An arginine on a loop of the target, the C-terminal domain of the circadian clock protein KaiA from Thermosynechococcus vestitus, offers a binder both a long side chain to lie against and a charged tip for hydrogen bonds. The binder here is a nanobody of 125 residues. Nothing below is measured: all structures and outcomes are computed.

Target sequence: DTAFFFRRMSPADKRKLLDELRSIYRTIVLEYFNTDAKVNERIDEFVSKAFFADISVSQVLEIHVELMDTFSKQLKLEGRSEDILLDYRLTLIDVIAHLCEMYRRSIPR

Starting nanobody: EVQLVESGGGVVQPGGSLRLSCAASGFIFEFVDMYWYRQAAGIERELIASISPVGIIKYVDSVKGRFTISRDNSENTMYLQMNSLRAEDTGLYYCAKPEYSGLGPGGSGDNILYWGQGTLVTVSS

Modelled complex:
């Protein structure tokens, strides 16, 4: 059912969905290297919303890059190396892998 | 420059309530753990509550169930709701932040804290 696809949403609904996705992604990143078991629940939430709304991988990358730019500003304020942002590539790979798995499972056999 | 400004202190009777606020600036508030400390006369500052960027909260046992920490990332403000106040809660209350956010693997090590000027809470009958 394409009624829920992002490309068919009103501008207000698009903004709302993107804000929700941005919020969840921020939580994933902030929790990723902690021992908190809820990260997998957050990843499942993110990819489910993205999958059923047909959110592009390009859009997921934009969300990631936007957050990394904000983290970069914080690290500069702290006088710390931006090299730690490279570790968050693992988070992006994990999210994309979960999304790919949902697409793989959706292929008719 | 980092600034932390506490407000909401005052004089209250035992069993009363106060709500403290900490207005923050000079850093990206939403990425930083925030702390409330208090200091009674003749005693070193004591951590009483903490709240992480994602809302993970911790309390010292003496305030559990009576105090509630919260944060509003859109307003760069942290709060401490203090209920059922007792005479031993009298002291100077400080908000604090670590020098480094917990970004990346391993988080912050030994952190220097930035402090506000404090707000006085007096519980007396």
């Amino acid at each position: 059912d394409t009624a829920f696809f992002f490309r068919r949403m009103s501008p207000a609904d698009k903004r709302k969905l993107l804000d929700e996705l941005r919020s969840i992604y921020r939580t994933i990143v902030l929790e990723y290297f902690n021992t908190d078991a809820k990260v997998n629940e957050r990843i499942d939430e993110f990819v489910s919303k993205a999958f059923f709304a047909d959110i592009s991988v390009s859009q997921v990358l934009e969300i990631h890059v936007e957050l990394m730019d904000t983290f970069s500003k914080q690290l500069k304020l702290e006088g710390r190396s931006e090299d730690i942002l490279l570790d968050y590539r693992l988070t992006l790979i994990d999210v994309i892998a979960h999304l790919c798995e949902m697409y793989r499972r959706s292929i008719p056999r | 420059e980092v600034q932390l400004v506490e407000s909401g202190g005052g004089v209250v009777q035992p069993g009363g309530s106060l709500r403290l606020s900490c207005a923050a600036s000079g850093f990206i508030f939403e990425f930083v753990d925030m702390y409330w400390y208090r200091q009674a006369a003749g005693i070193e500052r004591e951590l009483i509550a903490s709240i992480s960027p994602v809302g993970i909260i911790k309390y010292v046992d003496s305030v559990k169930g009576r105090f509630t920490i919260s944060r509003d990332n859109s307003e760069n403000t942290m709060y401490l709701q203090m209920n059922s106040l007792r005479a031993e809660d009298t002291g100077l209350y400080y908000c604090a932040k670590p020098e480094y956010s917990g970004l990346g693997p391993g988080g912050s090590g030994d952190n220097i804290l930035y402090w506000g000027q404090g707000t006085l809470v007096t519980v007396s009958s």

Numbering runs sequentially along each chain, with no antibody scheme, and that arginine is target R80. The nanobody's CDR3 loop meets it and its neighbours, CDR1 lies along the target helix carrying F71 and Q74, and CDR2 rests on target T27, L30 and E31. All substitutions are made in the template, meaning the best nanobody so far.

## Design 1: position 54

Does V to R at position 54 make a tighter or a looser binder than the template?

Prediction: Looser. In CDR2, V54 sits against target T27, L30 and E31, whereas the arginine variant has no reliable pose. A long, charged side chain may suit this partly nonpolar patch poorly, despite the nearby glutamate. The template stays.

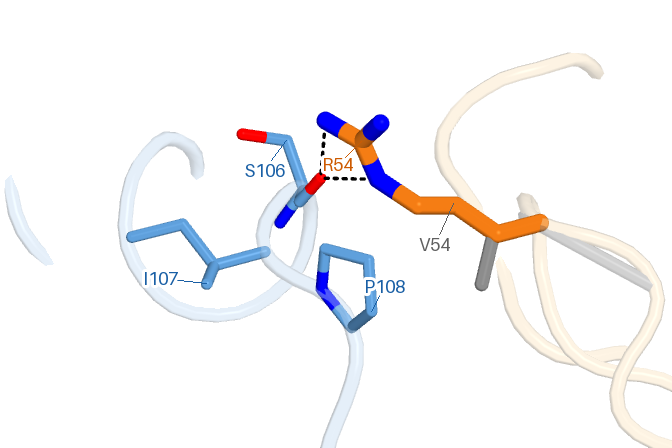
V to R at position 54, with the old binder laid onto the new pose, showing the old side chain in gray, the new in orange and target S106, I107 and P108 in blue. Only one of the repeated predictions is pictured each time, with dashes for its possible hydrogen bonds; the description keeps to bonds found in a majority of the models.

## Design 2: position 31

What does F to V at position 31 do to the interaction?

Prediction: It tightens it. In CDR1, F31 spreads across target L67, T70, F71 and Q74, while valine touches only F71 and Q74. The smaller nonpolar group may fit more comfortably against this helix, though the contacts alone do not explain the gain. This becomes the template.

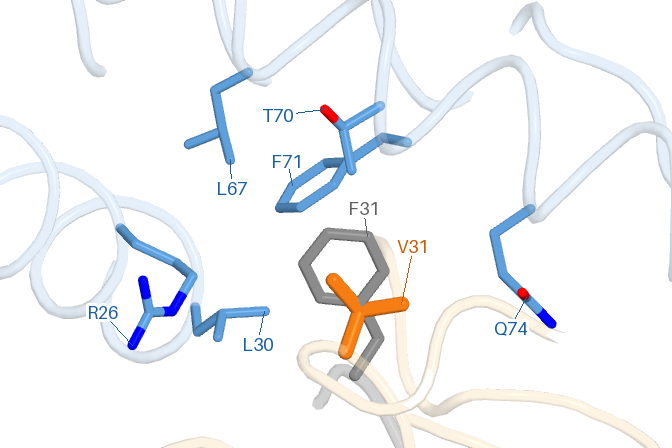
F to V at position 31, with target L67, T70, F71 and Q74.

## Design 3: positions 54 and 104

Are V to L at position 54 and G to R at position 104 worth making?

Prediction: Probably not; binding falls sharply. In the template, V54 lies against target L30 and its neighbours, and the backbone of G104 in CDR3 hydrogen-bonds to target Y88. The variant cannot be placed with confidence. Both substitutions add bulk, but their effects cannot be separated, and neither is kept.

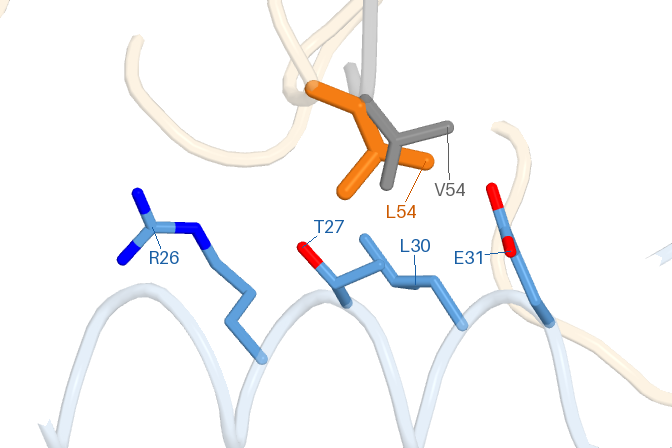
V to L at position 54, with target R26, T27, L30 and E31.

## Design 4: positions 54, 100 and 105

After V to L at position 54, Y to D at position 100 and P to M at position 105, how well does the nanobody bind?

Prediction: Probably far less well. Besides the CDR2 valine, this replaces CDR3 residues Y100, which leans on target E78 and R80, and P105, which meets target F33 and D87. No dependable pose emerges. Aspartate might be repelled by target E78, but any of the substitutions could contribute. All are dropped.

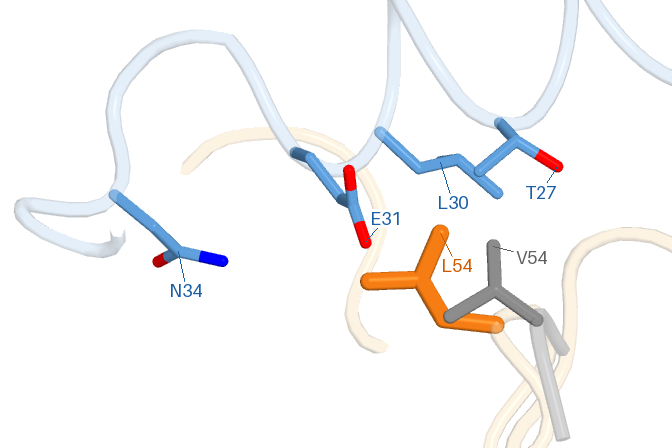
V to L at position 54, with target T27, L30, E31 and N34.

## Design 5: position 54

Is binding tighter or looser with V to N at position 54?

Prediction: Much looser. Valine's fit against target T27, L30 and E31 gives way to an uncertain pose. Asparagine is close to valine in size but polar, which suggests that nonpolar character matters here. The template keeps V54.

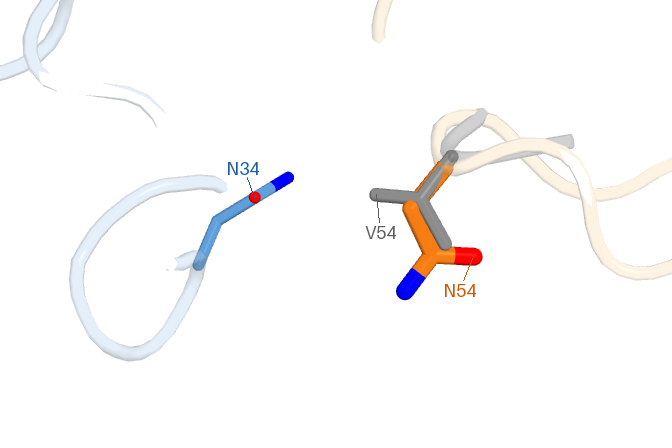
V to N at position 54, with the old binder laid onto the new pose and target N34 drawn.

## Design 6: positions 27, 54 and 100

What happens to the interaction with F to T at position 27, V to Y at position 54 and Y to K at position 100?

Prediction: It loosens. In CDR1, F27 only grazes target Q74 and L77, while threonine hydrogen-bonds to Q74. Binder Y54 keeps valine's partners, and K100 holds target R80 but not E78.

Elsewhere, binder I28, E30 and L103 gain contact with target L77, T70 and Y88, respectively. However, L103 loses its backbone hydrogen bond to target R80, and binder P105 leaves target D87. These CDR3 losses may outweigh the gains. The template stands.

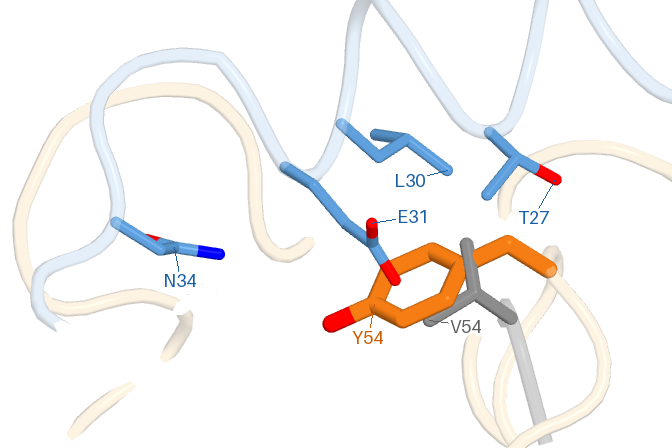
V to Y at position 54, with target T27, L30, E31 and N34.

## Design 7: positions 32, 100 and 112

Is it worth combining V to I at position 32, Y to K at position 100 and I to A at position 112?

Prediction: Probably, yes; binding improves. In CDR1, V32 brushes target Q74, and isoleucine also reaches lightly to E78. Binder K100 gives up tyrosine's contact with target E78 but stays against R80. Position 112 in CDR3 has no lasting contact before or after.

Lysine's charge may suit the nearby glutamate, but no substitution can be credited alone. All three enter the template.

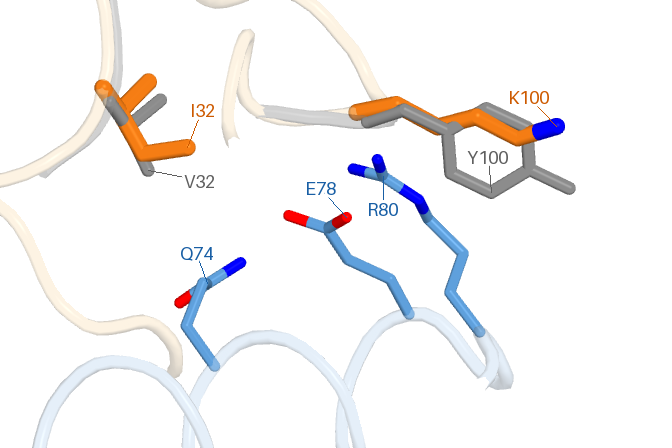
Y to K at position 100 and V to I at position 32, with target Q74, E78 and R80.

## Design 8: positions 100 and 108

How well does the nanobody bind after K to G at position 100 and S to T at position 108?

Prediction: Probably much less well. Glycine removes the side chain lying against target R80, while binder S108 has no steady contact to lose. The new pose is unreliable. Glycine could also make CDR3 too flexible, although the threonine may share the blame. Neither is retained.

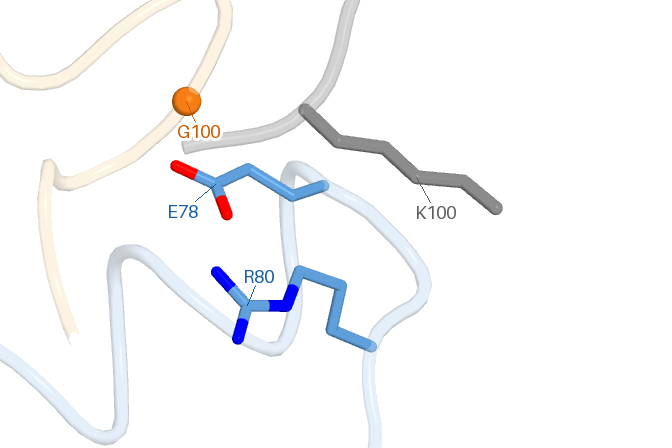
K to G at position 100, with target E78 and R80.

## Design 9: positions 54, 56 and 101

Do V to N at position 54, I to V at position 56 and S to Y at position 101 give a tighter or a looser binder?

Prediction: Far looser. In the template, I56 in CDR2 skims target E31, and S101 in CDR3 hydrogen-bonds to target E78 and R80 through both backbone and side chain. The variant finds no convincing pose. Tyrosine may disrupt that network, but N54 is already very costly alone in design 5. The template is unchanged.

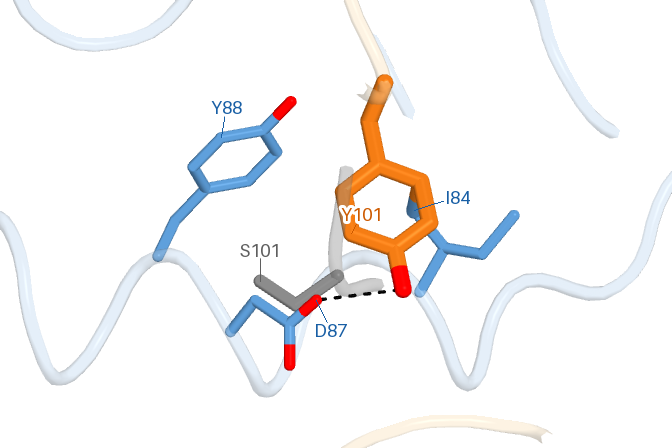
S to Y at position 101, with the old binder laid onto the new pose and target I84, D87 and Y88 drawn.

## Design 10: position 104

How does G to R at position 104 affect the interaction?

Prediction: It loosens it. Arginine keeps glycine's backbone hydrogen bond to target Y88, adding contact with target F33 and a salt bridge to D87. Binder P53 and L103 gain contact with target L30 and I84, respectively, and binder E30 forms a salt bridge with target R26.

Yet binder E30 and P53 lose their backbone hydrogen bonds to R26, and V54 parts from target E31. Making room for arginine may shift the nanobody at a cost greater than the local gain. G104 stays.

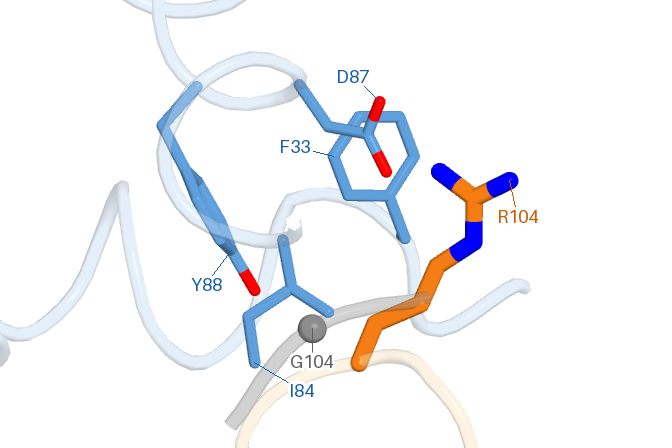
G to R at position 104, with target F33, I84, D87 and Y88.

## Design 11: positions 56 and 57

Are I to T at position 56 and I to T at position 57 worthwhile?

Prediction: Probably, yes; a gain in binding is expected. Before and after, position 56 only skims target E31 and position 57 makes no lasting contact, so the contacts do not explain the result. Threonine keeps isoleucine's branched shape but is smaller and more polar, which may suit this edge of CDR2. Both join the template.

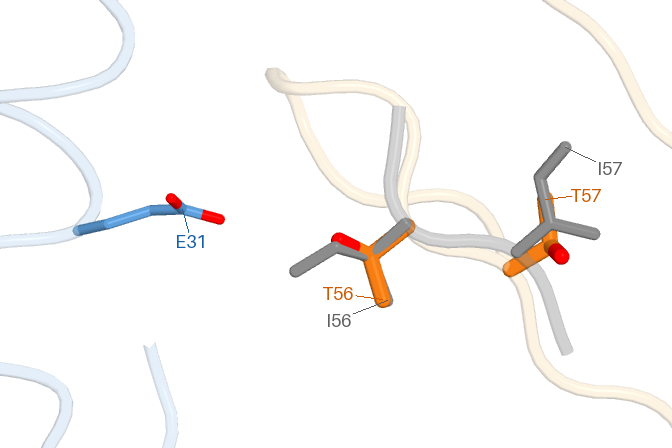
I to T at positions 56 and 57, with target E31.

## Design 12: position 100

After K to W at position 100, how well does the nanobody bind?

Prediction: Probably far less well. Lysine rests on target R80, but the tryptophan variant cannot be positioned reliably. Its broad, rigid ring may not fit where a slender, flexible chain does. K100 remains.

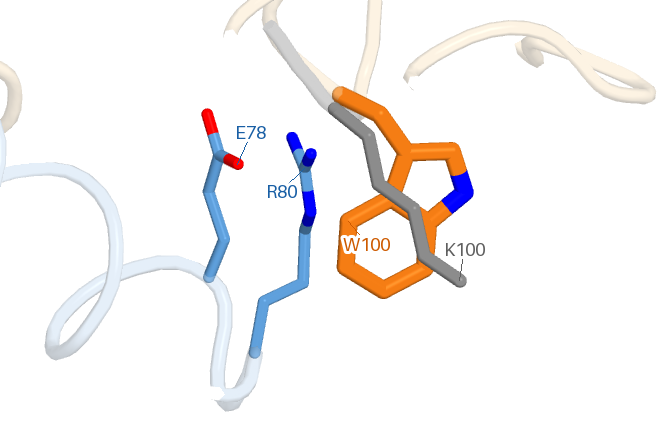
K to W at position 100, with target E78 and R80.

## Design 13: positions 100 and 105

Is binding tighter or looser with K to Y at position 100 and P to L at position 105?

Prediction: Looser. Tyrosine regains target E78 alongside R80, leucine keeps proline's contacts with target F33 and D87, and binder L103 adds target Q74. The contacts do not explain the decline. Losing lysine's charge or proline's rigidity might, and both residues stay in the template.

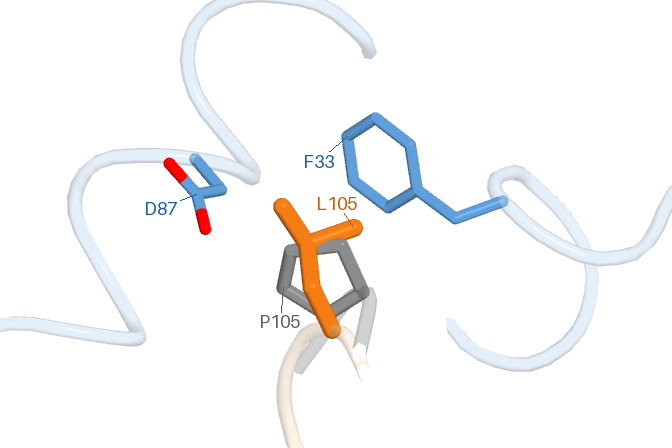
P to L at position 105, with target F33 and D87.

## Design 14: positions 100 and 105

What do K to H at position 100 and P to M at position 105 do to the interaction?

Prediction: They loosen it. Histidine touches target E78 as well as lysine's partner R80, and methionine meets target F33 and D87 as proline does. With no contact lost, proline's restraint on the loop may be what matters, but the histidine could equally be responsible. Neither is adopted.

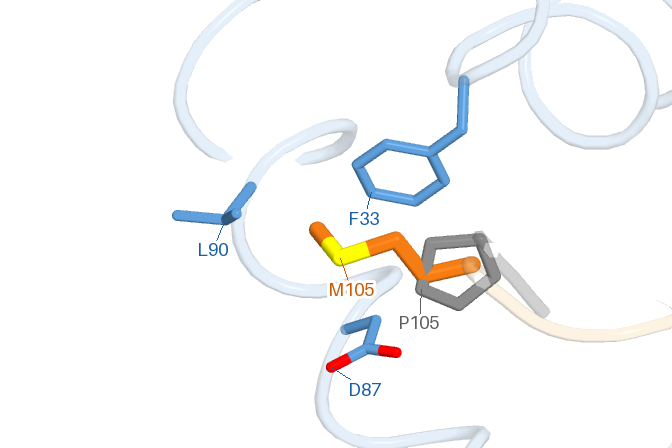
P to M at position 105, with target F33, D87 and L90.

## Design 15: positions 31, 32 and 33

Is anything gained from V to F at position 31, I to V at position 32 and D to S at position 33?

Prediction: Probably not; binding drops steeply. In the template's CDR1, V31 sits against target F71 and Q74, I32 brushes target Q74 and E78, and D33 has no steady partner. The variant lacks a trustworthy pose. A penalty for phenylalanine agrees with design 2, though the other substitutions may add to it. The template holds.

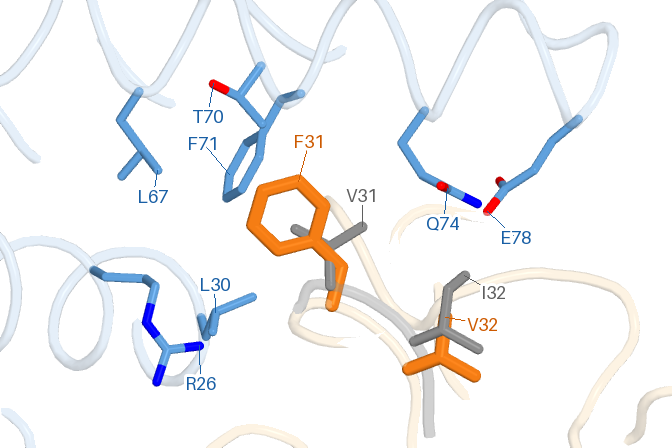
V to F at position 31 and I to V at position 32, with target L67, T70, F71, Q74 and E78.

## Design 16: positions 27, 54 and 100

How well does the nanobody bind after F to N at position 27, V to Y at position 54 and K to M at position 100?

Prediction: Probably much less well. Every CDR changes, at residues that in the template graze target Q74 and L77, cover the target L30 patch and lean on target R80. The new placement is too uncertain to show which matters most. None is carried forward.

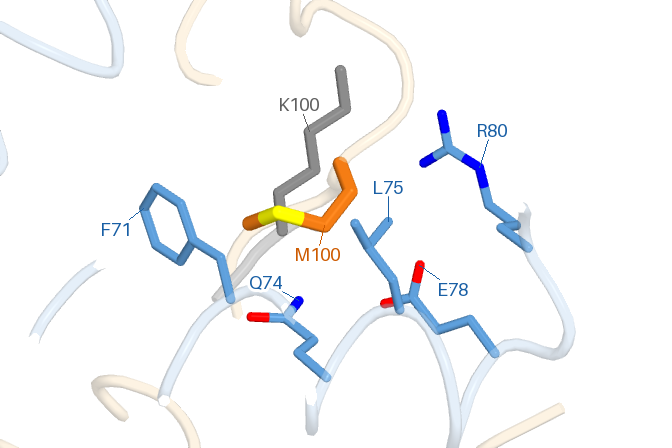
K to M at position 100, with the old binder laid onto the new pose and target F71, Q74, L75, E78 and R80 drawn.

## Design 17: positions 27, 30 and 32

Do F to N at position 27, E to Y at position 30 and I to N at position 32 make binding tighter or looser?

Prediction: Much looser. Binder N27 grazes target T70 and Q74 instead of Q74 and L77, and N32 loses isoleucine's light contacts. Binder Y30 lies against target R26 and T70, replacing glutamate's backbone hydrogen bond to R26.

Binder I28 and P53 also lose their backbone hydrogen bonds to target Q74 and R26, and K100 leaves target R80. Together, these CDR1 substitutions appear to unsettle the other loops too. They are discarded.

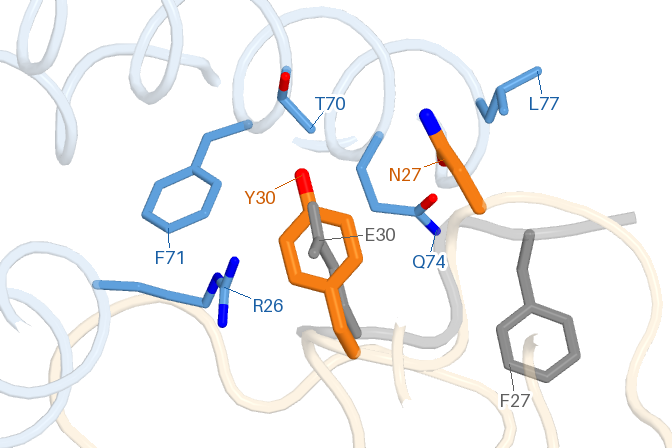
E to Y at position 30 and F to N at position 27, with target R26, T70, F71, Q74 and L77.

## The final nanobody

Design 11 is the best overall and is predicted to bind far better than the start, with moderate confidence in its modelled interface. It carries F to V at position 31, V to I at position 32, I to T at positions 56 and 57, Y to K at position 100 and I to A at position 112.

Final sequence: EVQLVESGGGVVQPGGSLRLSCAASGFIFEVIDMYWYRQAAGIERELIASISPVGTTKYVDSVKGRFTISRDNSENTMYLQMNSLRAEDTGLYYCAKPEKSGLGPGGSGDNALYWGQGTLVTVSS

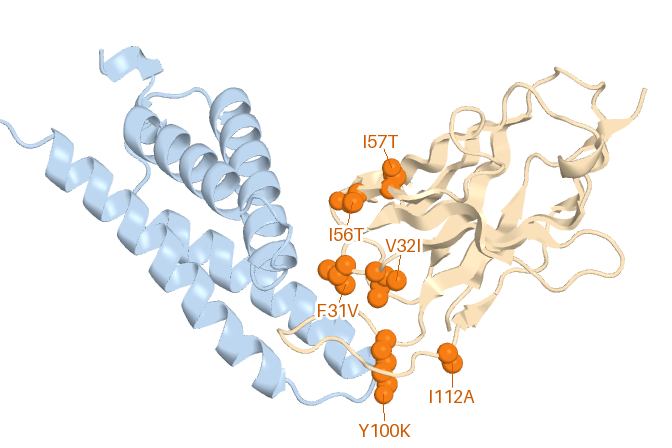
The whole final complex, with the target pale blue, the binder pale orange and side chains that differ from the start as orange spheres.

## What KaiA wants from a binder

The predictions favor compact nonpolar side chains against the target's helices: binder V31 on target F71 and Q74, and V54 on target T27, L30 and E31. Nonpolar I28 on target K73 and Q74, and L103 on target F71 and L75, also carry the interface, though neither is varied.

In CDR3, they favor lysine over tryptophan at position 100 beside target R80, and glycine over arginine at position 104 beside target Y88. Support for small, polar S101 at target E78 and R80, rigid P105 at target F33 and D87, and threonines at binder positions 56 and 57 comes only from combined substitutions.

They disfavor an aromatic ring at binder position 31 and polar or charged side chains at position 54. They also argue against gaining side-chain contacts at the expense of the binder's backbone hydrogen bonds to target R26, Q74 and R80.